The target was the phenylacetic acid degradation protein from *Fervidicoccus fontis*, possibly a single domain of it. The binder was an antibody Fv of 220 residues, with heavy-chain residues written H: and light-chain residues L:. Residues without a prefix belong to the target. Numbering runs sequentially along each chain as shown, not by an antibody scheme.

Target sequence: MSEAINKSEIREKIIEALKGVYDPEIPVNIYDLGLIYEIQVNDDMSVYIRMGLTTPFCPMVSSIVSVVEEEVEKKLSSLGFKKVYVDIDISKPWSAKMITKEGREQLKSIYGYDIVEEMIKREEEMMSSEKT

Starting binder sequence: VH: DVQLQESGPSLVKPSQTLSLTCSVTGDSVADYYWSWIRKFPGNRLEYMGYVYNPESYYYNPSLKSRISITRDTSKNQYYLDLNSVTTEDTATYYCANGWGDYWGQGTLVTVSA VL: DIVLTQSPATLSVTPGNSVSLSCRASQSVRTQIHWYQQKSHESPRLLIKAVSILESGIPSRFSGSGSGTDFTLSINSVETEDFGMYFCQQRNYFSVTFGGGTKLEIK

Co-folded model of the target and the binder:
Amino acid sequence: MSEAINKSEIREKIIEALKGVYDPEIPVNIYDLGLIYEIQVNDDMSVYIRMGLTTPFCPMVSSIVSVVEEEVEKKLSSLGFKKVYVDIDISKPWSAKMITKEGREQLKSIYGYDIVEEMIKREEEMMSSEKT
Amino acid sequence: DVQLQESGPSLVKPSQTLSLTCSVTGDSVADYYWSWIRKFPGNRLEYMGYVYNPESYYYNPSLKSRISITRDTSKNQYYLDLNSVTTEDTATYYCANGWGDYWGQGTLVTVSA
Amino acid sequence: DIVLTQSPATLSVTPGNSVSLSCRASQSVRTQIHWYQQKSHESPRLLIKAVSILESGIPSRFSGSGSGTDFTLSINSVETEDFGMYFCQQRNYFSVTFGGGTKLEIK
């Protein structure tokens, strides 16, 4: 008795799966890093995820994509979903400003200070010195 | 809307440096990754590389130390420099955003004695 | 490097018929295949992202399928505006590479 796909419920399951995937350099999951730009649940039982990276051409890109595909597929397999399409989008650079409140609090707990504020400051200093 | 416009010489002699400019309007060069892509005679495309800032850039290994991609945020432009060109570098050169999400009009550069 | 092989090199079709264009990767690119169209005297434009997702403004007669190493771009009921070059692109590992292209031309 699930003739219609509840896309909102499927999206929440996808987000739950993504919160289990971690960045290799920053100890926060990729969702709370603000790396997930788009989640599309399709009528053909496929999922499209558009996401960024903290750095383009990260050596671990293939591994991260594999983990995303596997974790989302596992989360949705009992519901008949088979294909997950991951699109790495580097059109705009990632910024520490994209980190969620939850991600920022986790990083504070790990580092003992507001490291995200320091990251933002460094980004702003970098932009300023380049615009001499 | 973002617009990309290539400019530079249409003819370059072998062993010289090919220098092109991409002028960007509608967005700030500082906010995005910007790339160069070229199309050879015979329709082969090659992704040459991108720049974001002096610490974040990528060059196609096939071009090795011959290529430099730089930017000037005060002019809202970015640049391609390709050293020691040969006739095999004859191509249409495009500036583009990121992986090629959108492209400039392209400029044909011929390398000939 | 990952080599993308497109076939056929040239495909002649009468408008109204359907076609399929092949892109094969030398090793798995999972779902990191994108398709571009280039008409005469124009710049390339993105048609399809991540195997099967149409870019905004692209007609629904275009579709993509495949995974791993074998990918297909399909055009249902070709229109005269569709003639031109078609390229696949991968971005999965330390490189960005394009296929050699398929020229779609009027029969």

Every structure here was computed, and each verdict on binding was read from those predicted complexes, not from an experiment.

In the starting model, the heavy chain covered the loops around P56-F57 and D89-P93. H:Y33 in CDR-H1 and H:Y50 in CDR-H2 packed there, as did H:W99 in CDR-H3, while framework H:R71 formed a salt bridge with E130. The light chain lay along the strand Y85-I88 and the helix carrying S62, S66 and E69. L:R30 in CDR-L1 paired with E69, and L:R91 in CDR-L3 paired with D87. Each trial below altered the best design so far, called the parent.

Trial 1 combined H:Y52->T and H:E55->I, both in CDR-H2, with L:Q32->Y in CDR-L1. The old residues packed on P93, packed on M126 and hydrogen-bonded to the backbone of V86, respectively. When the three swaps were modeled together, the complex with the target was strongly destabilized, and the parent stayed. The predicted pose was too uncertain to show what the new side chains touched, so the contacts do not explain the result.

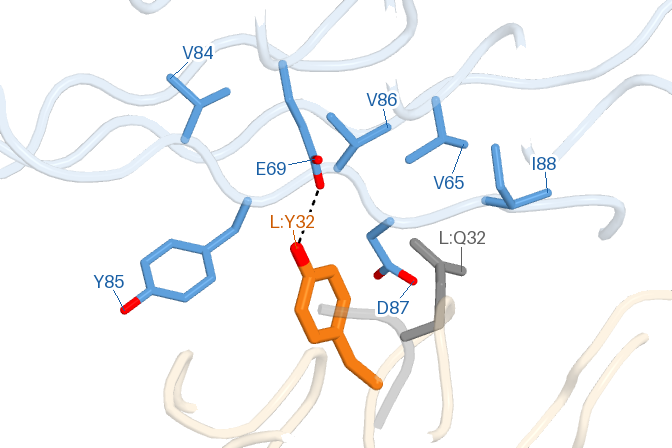
Close-up of L:Q32->Y, with the old side chain in gray, the new one in orange and target residues including V86, D87 and I88 in blue. The close-ups each come from a single predicted structure, whose polar contacts are dashed; a bond that most other predictions lack is treated as absent in the text.

Trial 2 made one swap, H:W99->N, in CDR-H3. The tryptophan had packed on F57 and I90 and hydrogen-bonded to the backbone of I88. Predicted call: the swap enhanced binding, and the asparagine version became the parent. H:N99 hydrogen-bonded to D89 and to the backbone of I90 and S91, and packed on all three. A small polar side chain probably suited this polar loop better than a bulky aromatic one.

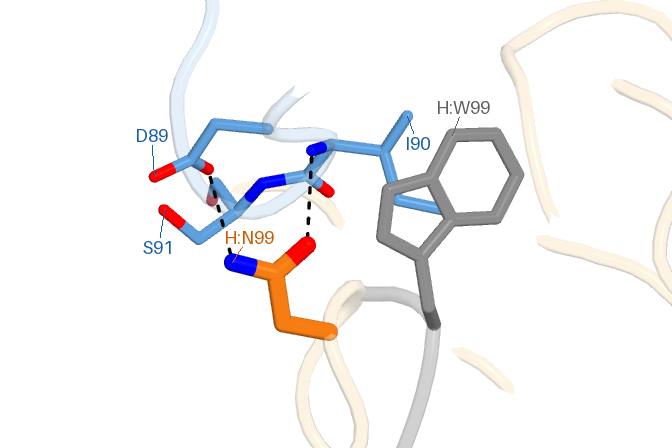
Close-up of H:W99->N near D89, I90 and S91, with the old binder laid onto the new pose.

Trial 3 tested L:F94->L in CDR-L3. The phenylalanine had packed on F57, C58, P59 and V61. Binding was predicted to hold steady versus the parent, which was kept. L:L94 packed only on F57, and L:S52 lost its packing on Y85. Leucine is also hydrophobic, which may be why the smaller contact area cost so little.

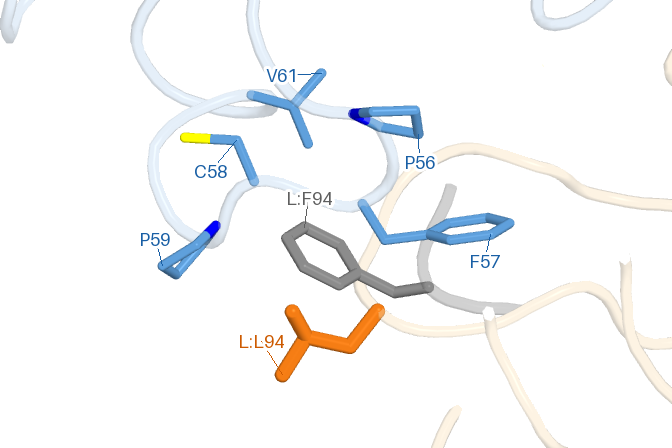
Close-up of L:F94->L beside F57, C58, P59 and V61.

Trial 4 joined H:P54->S in CDR-H2, L:V29->D in CDR-L1 and L:F94->Y in CDR-L3. The proline had only grazed E130, the valine had no steady target contact, and the phenylalanine packed as before on F57, C58, P59 and V61. The predicted affinity of this variant was lower than the parent's, so the parent stayed. L:Y94 made only slight contact with F57, C58 and P59, the other two new residues made no steady contact, and L:T31 lost its contacts with Y85 and V86. The tyrosine's added hydroxyl may have fitted this greasy patch poorly, but the swaps were not separated.

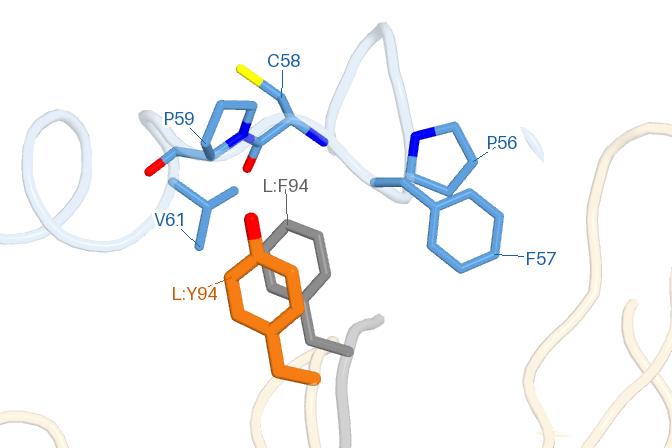
Close-up of L:F94->Y beside F57, C58 and P59.

Trial 5 combined H:N99->Q, L:Q32->V and L:F94->I. In the parent, H:N99 held D89, I90 and S91, L:Q32 lightly touched V65, V86 and I88, and L:F94 packed on the F57-V61 stretch. When modeled, this trio strongly destabilized the complex, and the parent was retained. H:Q99 kept its hydrogen bonds to the backbone of I90 and S91 but lost the one to D89, while both light-chain replacements made only faint contact. The longer glutamine may have been less well placed for D89, though its share of the loss is unknown.

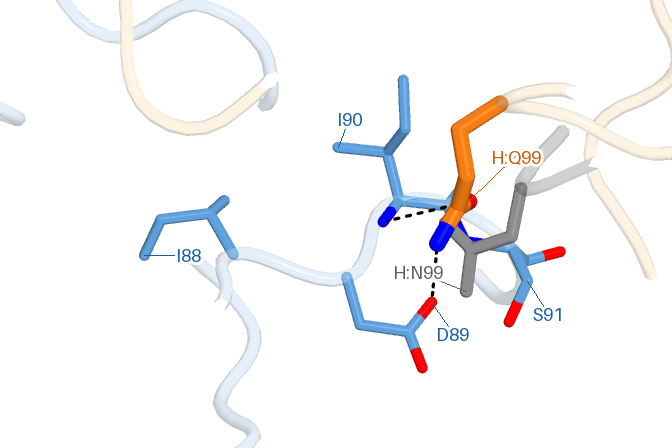
Close-up of H:N99->Q near D89, I90 and S91.

Trial 6 brought together H:Y33->R in CDR-H1, H:Y52->I in CDR-H2 and L:Y93->D in CDR-L3. H:Y33 had packed on S91, K92 and P93, and H:Y52 on P93. L:Y93 had packed on P56, I88 and I90 and hydrogen-bonded to the backbone of D89. Predicted call: the set reduced binding by a wide margin, leaving the parent in place. H:R33 shifted to I90 and S91, H:I52 moved to P56, and L:D93 barely reached V61. Placing an arginine near K92 may have added charge repulsion, but the three effects cannot be divided.

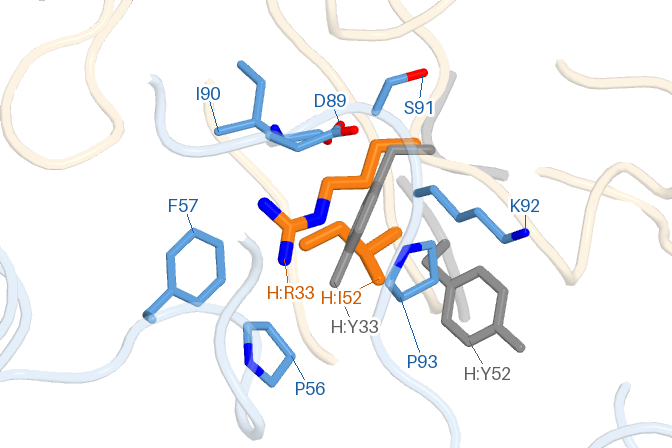
Close-up of H:Y33->R and H:Y52->I around P56, I90, S91, K92 and P93.

Trial 7 paired L:R30->H and L:Q32->I in CDR-L1 with L:Y93->L in CDR-L3. L:R30 had formed a salt bridge with E69 and a hydrogen bond with S66, L:Q32 had made light contacts, and L:Y93 had packed on P56, I88 and I90. Binding was predicted to deteriorate versus the parent, which carried on unchanged. L:H30 hydrogen-bonded to S66 and E69, L:I32 only brushed V86, and L:L93 packed on S62. Losing the tyrosine's broad contact may have hurt, but no single swap can be blamed.

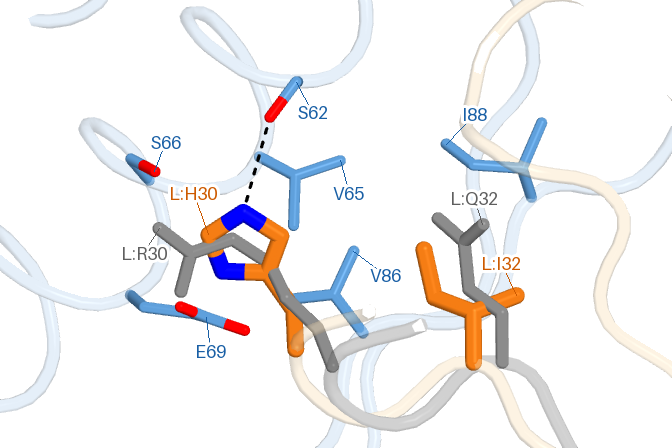
Close-up of L:R30->H and L:Q32->I near S62, S66, E69 and V86.

Trial 8 combined L:R30->H with two CDR-L3 swaps, L:N92->L and L:F94->L. L:R30 made the E69 and S66 contacts just described, L:N92 barely touched I90, and L:F94 packed on F57 through V61. The predicted affinity was higher than the parent's, and this triple variant became the new parent. L:H30 hydrogen-bonded to S62 and E69, L:L92 packed on V61, and L:L94 packed on F57. L:F94->L had been neutral alone, so the gain probably needed at least one of the other swaps; a hydrophobic partner for V61 is one plausible source.

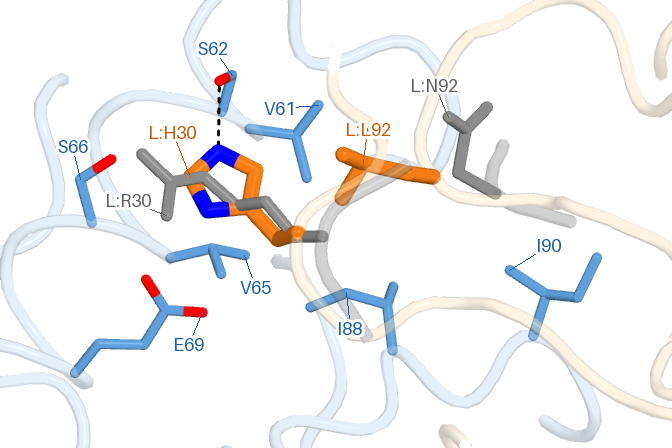
Close-up of L:R30->H and L:N92->L near V61, S62, S66 and E69.

Trial 9 joined H:N53->T in CDR-H2, L:H34->W in CDR-L1 and L:Y93->H in CDR-L3. The asparagine had grazed M126 and E130, the histidine had grazed D87, and the tyrosine now packed on S62. When modeled, these swaps strongly destabilized the complex, so the parent stayed. L:H93 made no steady contact, H:T53 and L:W34 touched the target only lightly, and L:H30 lost its hydrogen bond to S62. The much larger tryptophan may have disturbed its surroundings, though the contacts do not settle this.

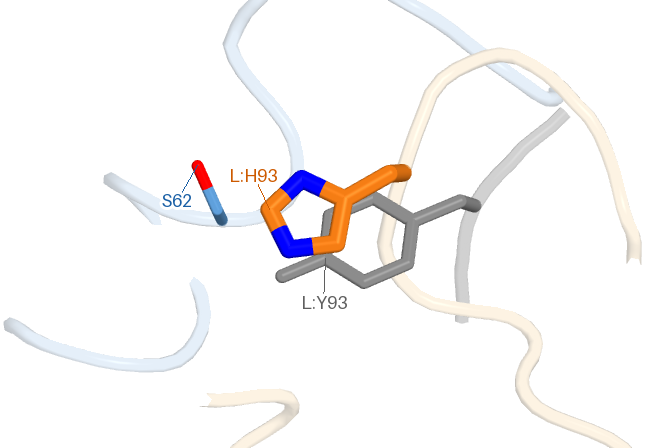
Close-up of L:Y93->H near S62.

Trial 10 made H:Y32->F in CDR-H1, H:N97->P in CDR-H3 and L:L94->I in CDR-L3. The old residues packed on K92, lightly touched S91 and packed on F57, respectively. Predicted call: the trio did nothing clear to binding, and the parent was kept. H:F32 still packed on K92 and L:I94 on F57, while H:P97 had no steady contact. The first and last swaps preserved aromatic or hydrophobic character, which fits the small effect.

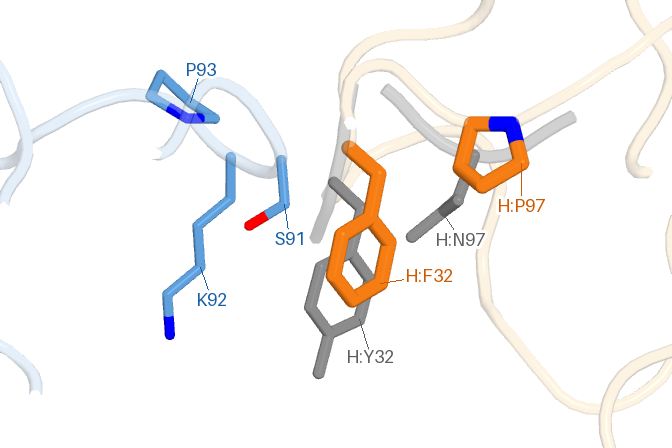
Close-up of H:Y32->F and H:N97->P near S91, K92 and P93.

Trial 11 combined H:Y52->V in CDR-H2, L:H34->Q in CDR-L1 and L:R91->H in CDR-L3. H:Y52 packed on P93 and L:H34 grazed D87. L:R91 formed a salt bridge with D87, hydrogen-bonded to the backbone of I88 and packed on I90. Binding was predicted to deteriorate sharply versus the parent, which remained. H:V52 still packed on P93, L:Q34 had no steady contact, and L:H91 kept only the hydrogen bond to I88. Loss of the charge pair with D87 is a likely contributor, not an isolated cause.

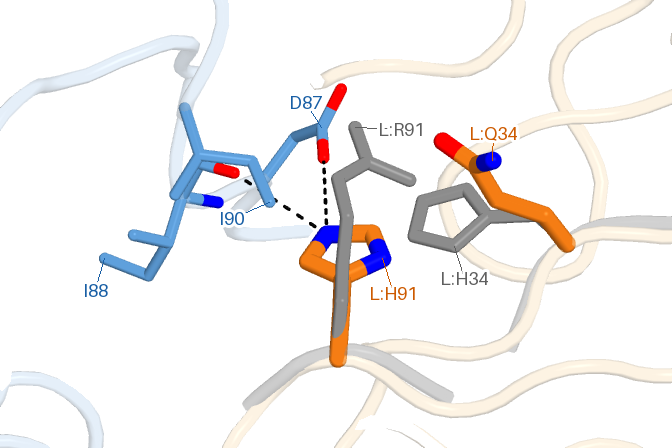
Close-up of L:R91->H and L:H34->Q near D87, I88 and I90.

Trial 12 placed H:Y50->K and H:Y58->R in CDR-H2 alongside L:S95->P in CDR-L3. H:Y50 had packed on P56 and F57, while H:Y58 and L:S95 had no steady target contact. The variant's predicted affinity was higher than the parent's, and it became the new parent. H:K50 hydrogen-bonded to the backbone of I90, H:R58 packed on F57, and L:P95 still touched nothing steadily. Long side chains with polar ends may have suited this edge of the site, but the swaps were not tested apart.

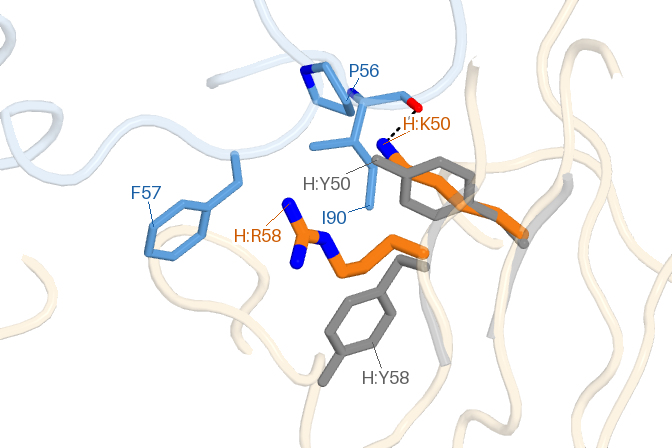
Close-up of H:Y50->K and H:Y58->R near P56, F57 and I90.

Trial 13 tested H:N53->S in CDR-H2, L:I53->L in CDR-L2 and L:L92->A in CDR-L3. The old residues grazed E130, packed on Y48 and packed on V61, respectively. When modeled, the combination destabilized the complex, and the parent was kept. H:S53 made no steady contact, L:L53 packed on Q40 and Y48, and L:A92 barely met V61. The small alanine probably gave V61 too little hydrophobic cover, though the lost hydrogen bond between L:H30 and E69 may also have mattered.

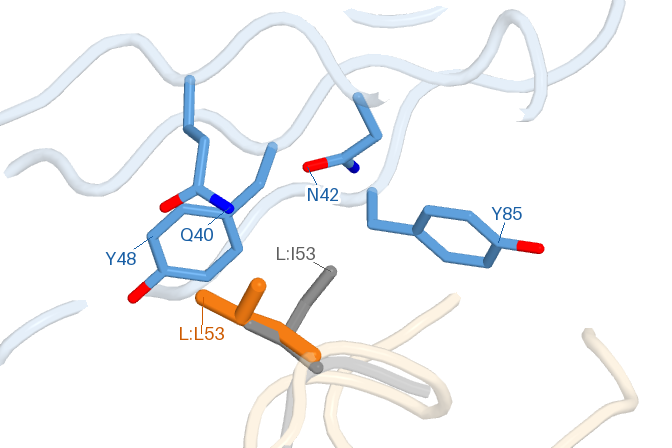
Close-up of L:I53->L near Q40 and Y48.

Trial 14 changed three CDR-H2 positions: H:K50->R, H:Y52->G and H:N53->L. The lysine had hydrogen-bonded to the backbone of I90, the tyrosine had packed on P93, and the asparagine had lightly touched E130. Predicted call: no clear change in binding, so the parent stayed. H:R50 only grazed P56 and H:G52 touched nothing steadily, but H:L53 packed on M126. That new hydrophobic contact may have offset the losses.

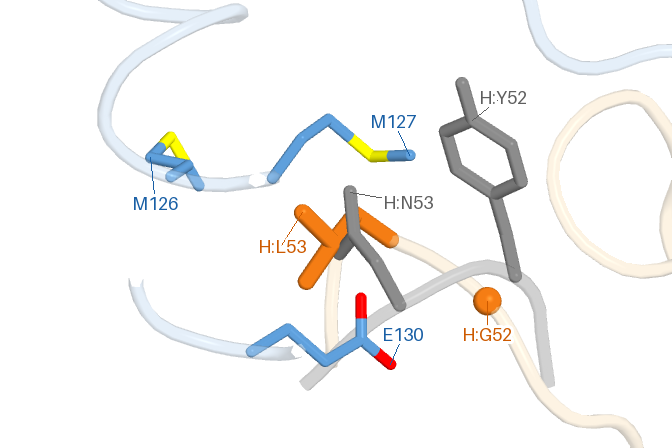
Close-up of H:N53->L and H:Y52->G near M126 and E130, with the old binder laid onto the new pose.

Trial 15 made one swap, L:R91->F, in CDR-L3. The arginine had its salt bridge with D87, its hydrogen bond to the backbone of I88 and its packing on I90. Binding was predicted to deteriorate sharply versus the parent, which was retained. L:F91 packed on I88 alone, and hydrogen bonds made by H:K50, H:N99 and L:H30 also disappeared. An uncharged aromatic ring cannot replace arginine's charge pairing with D87, the likeliest reason for the loss.

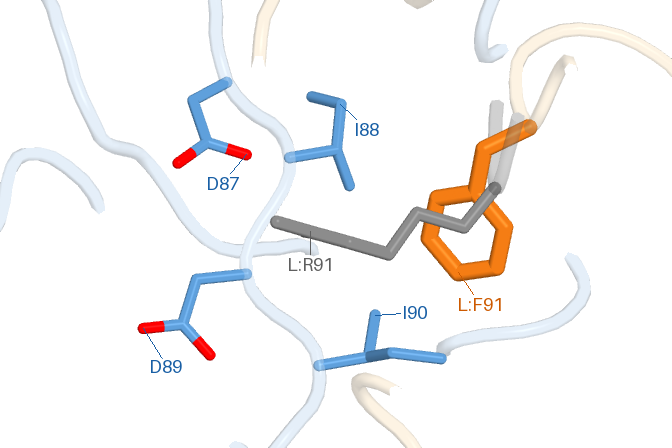
Close-up of L:R91->F near D87, I88 and I90.

The overall best was therefore the variant from trial 12, predicted to bind far better than the starting design. It carried H:Y50->K, H:Y58->R, H:W99->N, L:R30->H, L:N92->L, L:F94->L and L:S95->P.

Final binder sequence: VH: DVQLQESGPSLVKPSQTLSLTCSVTGDSVADYYWSWIRKFPGNRLEYMGKVYNPESYRYNPSLKSRISITRDTSKNQYYLDLNSVTTEDTATYYCANGNGDYWGQGTLVTVSA VL: DIVLTQSPATLSVTPGNSVSLSCRASQSVHTQIHWYQQKSHESPRLLIKAVSILESGIPSRFSGSGSGTDFTLSINSVETEDFGMYFCQQRLYLPVTFGGGTKLEIK

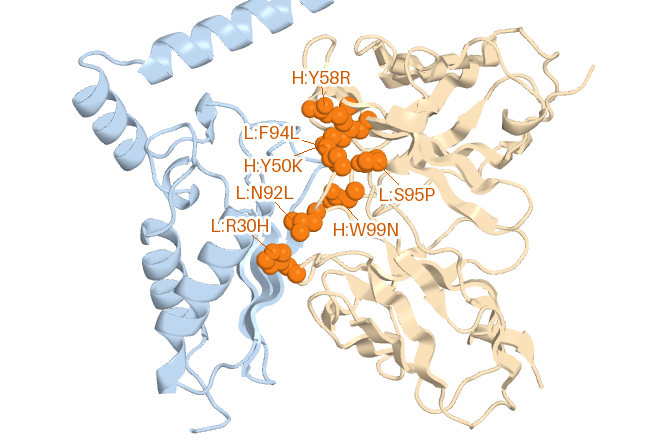
The whole final complex, with the target in pale blue, the binder in pale orange and the side chains that differ from the start as orange spheres.

The predictions favored a binder that matched this target's mixed surface patch by patch. The clearest requirement was arginine at L:91, facing D87: phenylalanine alone was sharply worse, and histidine appeared in another sharply worse set. At H:99, beside D89-S91, small, polar asparagine beat bulky tryptophan in a direct test; glutamine failed only in company, so its own effect is open.

Near F57, L:94 favored a plain hydrophobic side chain. Leucine matched phenylalanine, and isoleucine was tolerated in one set, though not in another. At L:92, leucine facing V61 came with a gain and alanine with a loss, both in combinations. Basic residues at H:50 and H:58 also arrived with a gain, and arginine was tolerated at H:50.

Other positions call for more caution. Histidine at L:30 can reach S62 and E69, but it appeared in both a better and a worse set. Tyrosine at L:93 and glutamine at L:32 are sensible to keep, since every set replacing them fared worse, yet neither was tested alone. H:52 is less clear still: threonine, isoleucine and valine sat in sharply worse sets, while glycine sat in a neutral one. The main things to avoid are removing the positive charge facing D87, putting bulk against the D89-S91 loop and, more tentatively, shrinking the hydrophobic contact with V61.